Client: The target is a Sel1 repeat family protein from Gammaproteobacteria: MNQLNNTFSTWLHIAMLVTVSLSFTACVTTSPKMAEELQLGKRNFEAGYYKRAFQTLLPLAAAGKAEAEYAVGYMYYYGYGVAQDTDTGRFWINKAAEQKYPPAIKALQLMDQQANPAYRAKQQMELITPGVT

The starting nanobody, numbered sequentially: QVQLVESGGGLVQAGGSLRLSCAASGFNFSVWRMEWYRQAPGKEREGVASISGDGHGTRYADSVKGRFTISRDNAKNTVYLQMNSLKPEDTAVYYCNVPQGLPGPFGGNYWGQGTQVTVSA

Where does it sit?

Consultant: On a mostly helical surface rich in tyrosines. Its CDR3 loop lies against target Phe45, Tyr70, Tyr74, Tyr78 and their neighbours, while its N-terminus reaches target Tyr50 and Tyr80. Every structure and binding effect here is a prediction, with no binder made or tested.

Client: Take binder proline 103 to phenylalanine, in CDR3. The proline rests on target Pro103, Lys106 and Ala107, and its backbone hydrogen-bonds to target Tyr70.

Consultant: This mutant ranks worse, with no reliable pose. Proline's compact ring probably holds the loop in shape where a bulky aromatic cannot.

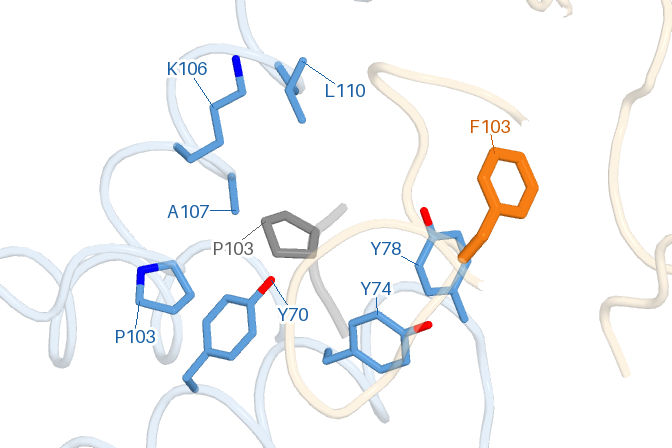
Proline 103 to phenylalanine, overlaid on the earlier pose near target Tyr70 and Lys106, with old side chain gray, new orange and target residues blue. In every panel, a dashed line is a polar contact in that particular model; the discussion ignores those that don't recur across predictions.

Client: How about glycine 53 to histidine in CDR2, with tyrosine 110 to threonine in CDR3? Only the tyrosine has a steady partner, target Phe45.

Consultant: The ranking hardly moves. The pose shifts and neither new residue makes lasting contact, so the tyrosine's packing seems dispensable.

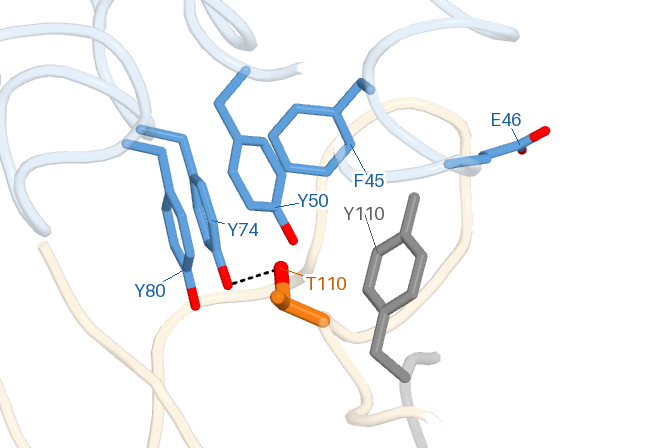
Tyrosine 110 to threonine, with target Phe45 and Tyr74.

Client: Proline 103 to valine, plus phenylalanine 106 to tryptophan? That CDR3 phenylalanine nestles among target Lys42, Phe45, Leu57 and Ala71.

Consultant: Worse, and the placement is uncertain. Valine may loosen the loop or tryptophan may overfill the pocket; the pair cannot separate those explanations.

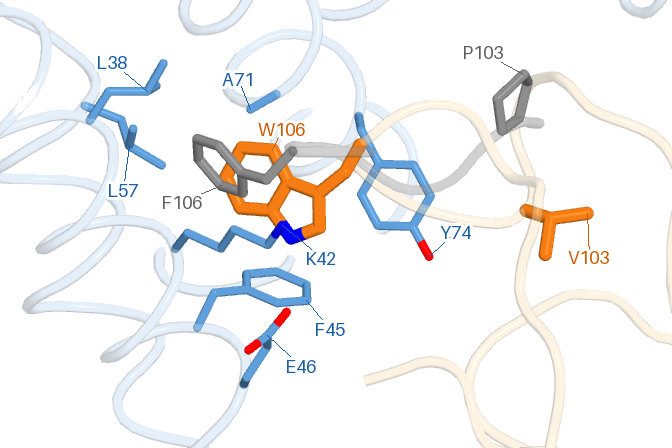
Proline 103 to valine and phenylalanine 106 to tryptophan, with target Phe45 and Leu57.

Client: And proline 103 to arginine, with glycine 108 to asparagine? This CDR3 glycine has no regular target contact.

Consultant: It also ranks worse, without a trustworthy pose. Losing proline is the common thread, and a positive charge near target Lys106 may add trouble.

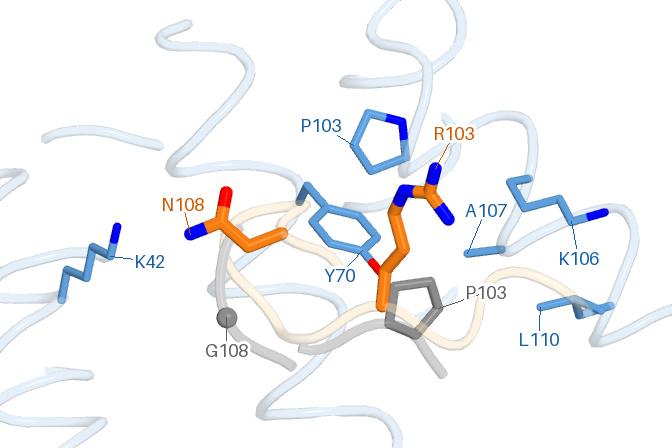
Proline 103 to arginine and glycine 108 to asparagine, with target Lys42 and Lys106.

Client: What of glycine 26 to tyrosine in CDR1, and glycine 101 to lysine in CDR3? The first has no steady contact; the second grazes target Tyr78 and Leu110.

Consultant: Together they rank better and become the running best. In a shifted pose, Tyr26 brushes target Tyr80, and Lys101 skims target Tyr74, Tyr78 and Leu110. Such light contacts don't explain much, though replacing glycines may steady the loops.

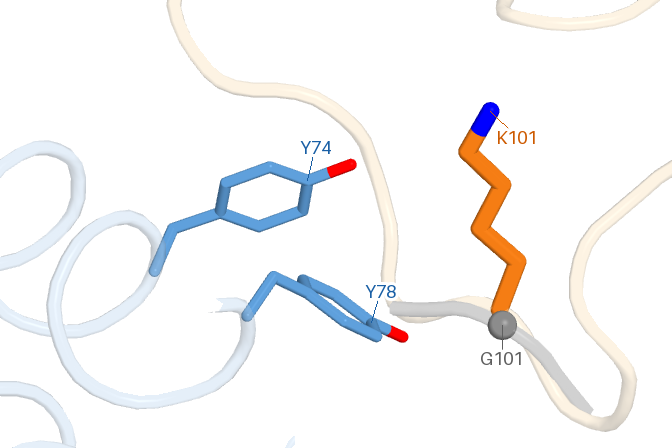
Glycine 101 to lysine, with target Tyr74 and Tyr78.

Client: From there, proline 99 to alanine with tyrosine 110 to threonine? The CDR3 proline has no stable partner; the tyrosine leans on target Phe45.

Consultant: The mutant ranks better, so both carry forward. Ala99 grazes target Gln123 and Thr110 target Tyr74, while binder Gln1 gains target Tyr50 and binder Arg59 target Glu126. Alanine may let the loop settle differently, but neither mutation is isolated.

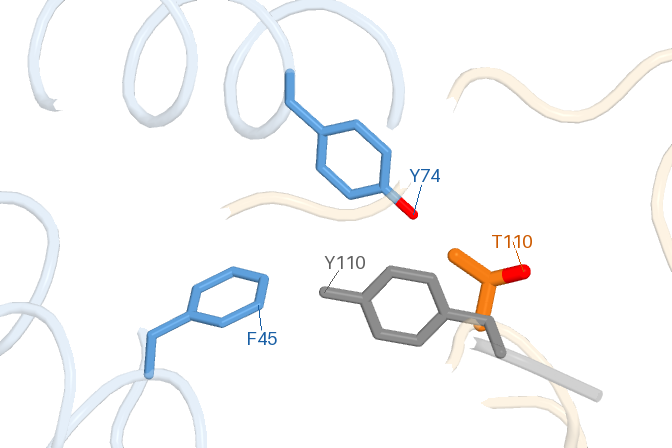
Tyrosine 110 to threonine, beside target Phe45 and Tyr74.

Client: Consider framework valine 48 to tyrosine, with leucine 102 to aspartate in CDR3. The valine brushes target Leu127. The leucine sits among target Tyr74, Tyr77, Tyr78, Ala107, Leu110 and Met111, its backbone hydrogen-bonded to Tyr78.

Consultant: That ranks far worse. Asp102 makes only a hydrogen bond to target Tyr74, and Tyr48 has no steady contact. The pose moves, and binder Pro103 loses its bond to target Tyr70. Putting a charge into a hydrophobic pocket is the likely culprit.

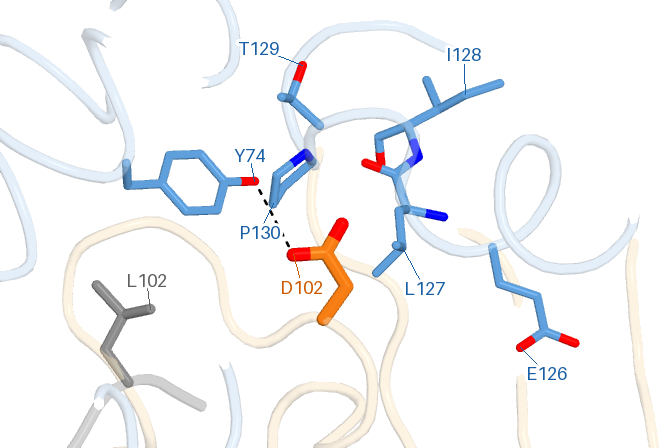
Leucine 102 to aspartate, the old binder overlaid on the new pose, with target Tyr74 and Leu127.

Client: Alanine 49 to valine and serine 50 to tyrosine, where framework meets CDR2? Both lightly touch target Leu127.

Consultant: The pair comes out far worse. Binder Tyr50 packs against that leucine, but Val49 loses it. Binder Trp32 leaves target Tyr77 and Tyr78 for Gln114, and binder Arg59 loses target Glu126. The added bulk seems to displace the nanobody.

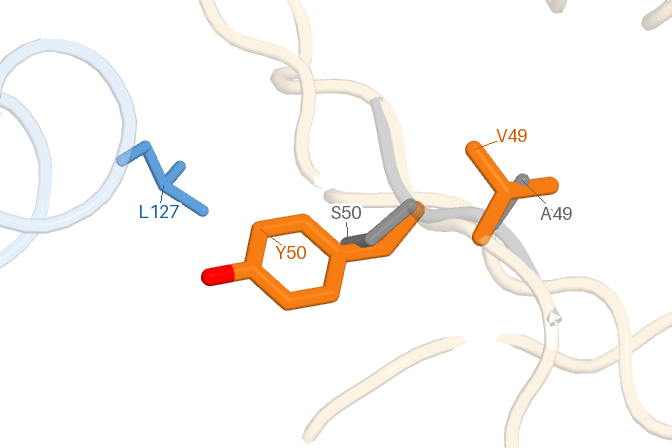
Alanine 49 to valine and serine 50 to tyrosine, the old binder overlaid on the new pose, with target Leu127.

Client: Phenylalanine 27 to tryptophan, with alanine 49 to proline? The CDR1 phenylalanine lies against target Ala83 and Gln84; the alanine skims target Leu127.

Consultant: It ranks worse. Trp27 packs against target Gln84 and bonds to it through its backbone, but the pose shifts, Pro49 lacks a partner, and binder Arg59 loses target Glu126. Proline may distort the framework strand.

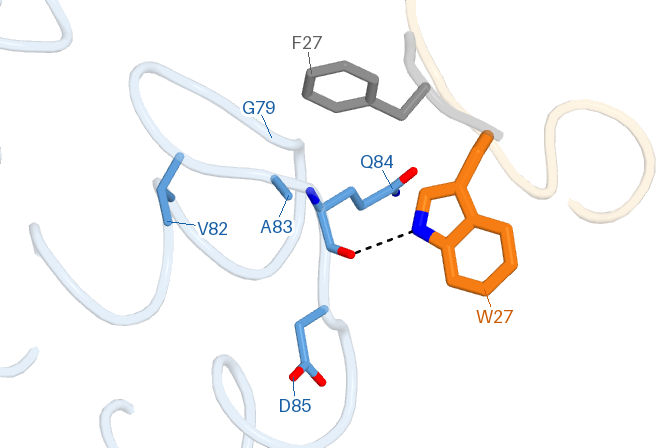
Phenylalanine 27 to tryptophan, with target Ala83 and Gln84.

Client: What about serine 50 to glycine alone, at that light contact with target Leu127?

Consultant: About level, so the running best stands. Gly50 has no lasting contact. Binder Tyr26 replaces Gln1 against target Tyr50, and binder Phe27 gains target Tyr80. The serine apparently contributes little.

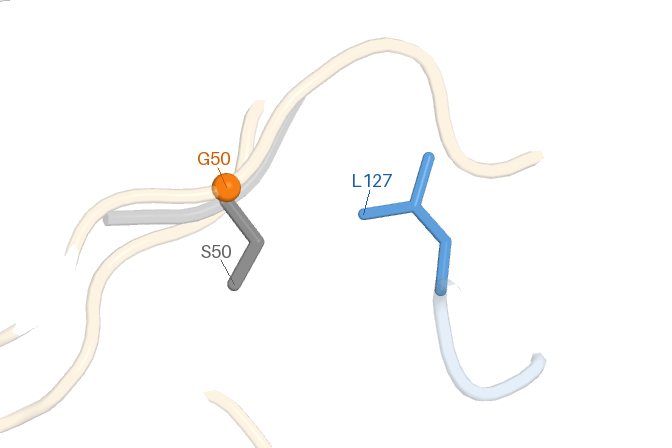
Serine 50 to glycine, with target Leu127.

Client: And serine 50 to glycine together with glycine 108 to histidine, where the glycine has no steady partner?

Consultant: This ranks better and takes over as the running best. His108 packs against target Phe45 and Glu46, and Gly50 grazes target Ile128. Binder Gln1 loses target Tyr50, but binder Gln3 bonds to target Gly79's backbone, and Thr110 engages target Phe45 and Tyr74. Since Gly50 alone changes little, histidine probably drives the gain, its polar ring suiting an aromatic and acidic patch.

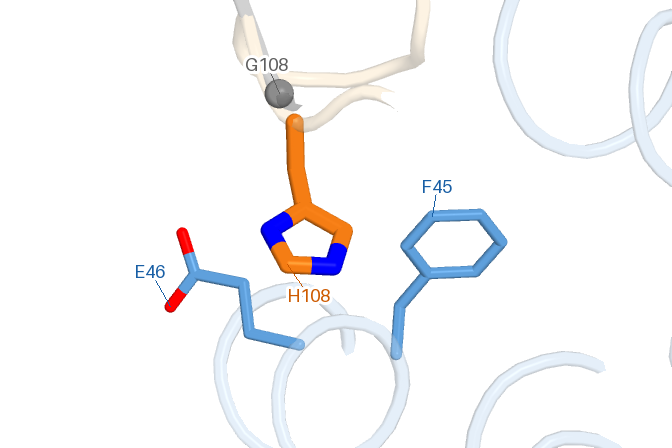
Glycine 108 to histidine, with target Phe45 and Glu46.

Client: Glycine 104 to phenylalanine and proline 105 to tryptophan, in CDR3? The glycine skims target Tyr70 and Tyr74; the proline sits against target Phe45, Ala71 and Tyr74.

Consultant: The ranking is far worse, and no dependable pose emerges. Two large rings probably cannot fit this tight turn.

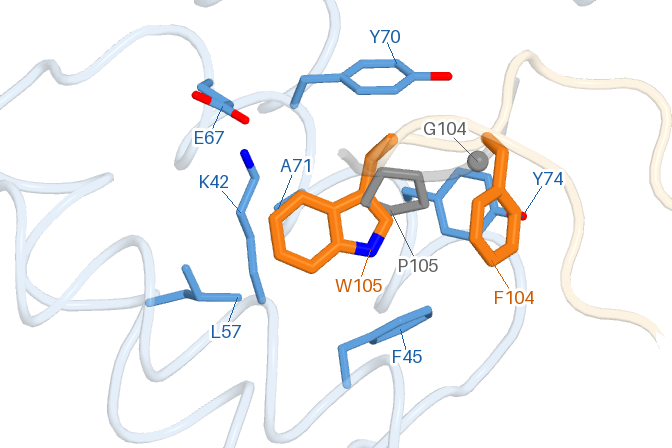
Glycine 104 to phenylalanine and proline 105 to tryptophan, with target Phe45, Tyr70 and Tyr74.

Client: Proline 103 to leucine, with threonine 110 to glutamate? The proline still meets target Tyr70, Lys106 and Ala107. The threonine now packs against target Phe45 and Tyr80 and hydrogen-bonds to Tyr74 and Tyr80.

Consultant: That mutant ranks worse. In a shifted pose, Leu103 keeps the backbone bond but loses the packing, while Glu110 keeps the packing but loses both hydrogen bonds. Either loss could matter.

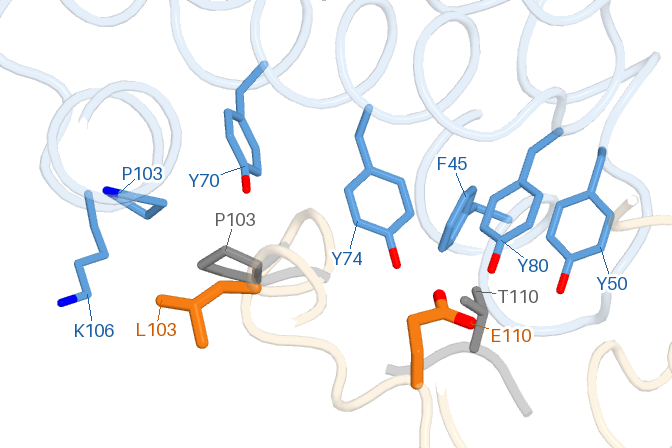
Proline 103 to leucine and threonine 110 to glutamate, with target Tyr70, Tyr74 and Tyr80.

Client: Phenylalanine 27 to asparagine? At this point its contact is a backbone hydrogen bond to target Gln84.

Consultant: It ranks better, giving a new running best. Asn27 keeps that bond, adds another to the glutamine's backbone and packs against it. A small amide seems to suit this polar loop.

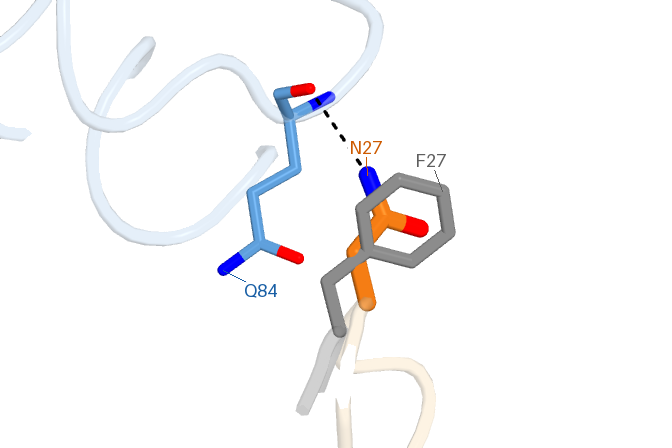
Phenylalanine 27 to asparagine, with target Gln84.

Client: And tyrosine 26 to glycine, restoring the original residue? The tyrosine now lies against target Tyr78.

Consultant: Reverting ranks far worse. Gly26 merely brushes target Gly79 and Tyr80, and the pose shifts. Binder Asn28 and Thr58 find new hydrogen bonds, but Gln3 loses target Gly79 and Asn27 its backbone bond to target Gln84. The tyrosine appears to anchor this edge.

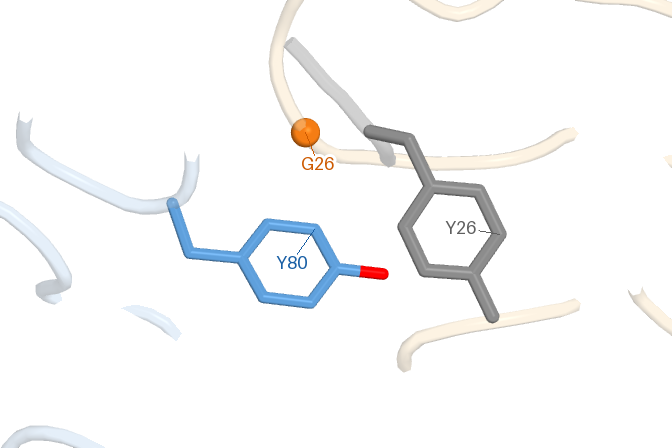
Tyrosine 26 to glycine, the old binder overlaid on the new pose, with target Tyr80.

Client: Which design is best overall?

Consultant: The one carrying Tyr26, Asn27, Gly50, Ala99, Lys101, His108 and Thr110. It ranks far better than the start, with a confidently predicted interface: QVQLVESGGGLVQAGGSLRLSCAASYNNFSVWRMEWYRQAPGKEREGVAGISGDGHGTRYADSVKGRFTISRDNAKNTVYLQMNSLKPEDTAVYYCNVAQKLPGPFGHNTWGQGTQVTVSA

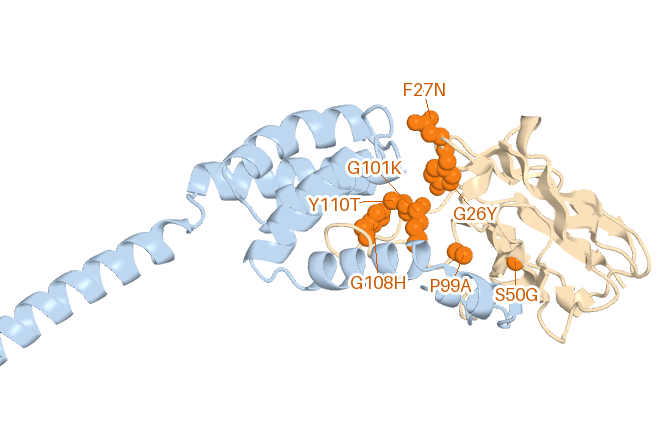
The final complex, target pale blue and binder pale orange, with side chains that differ from the start as orange spheres.

Client: So what does this target want?

Consultant: The predictions favor a CDR3 core with hydrophobic Leu102 among the target's tyrosines, compact Pro103, Gly104 and Pro105 through the turn, and aromatic Phe106 against target Phe45 and Leu57. Around it, they favor a polar ring at binder position 108, a small hydroxyl at 110 for target Tyr74 and Tyr80, an aromatic at 26 against target Tyr78, and a small amide at 27 for target Gln84. They argue against replacing the binder's Pro103, putting charge at 102, or adding bulk at 104–105 or 49–50, though most of those warnings come from paired mutations.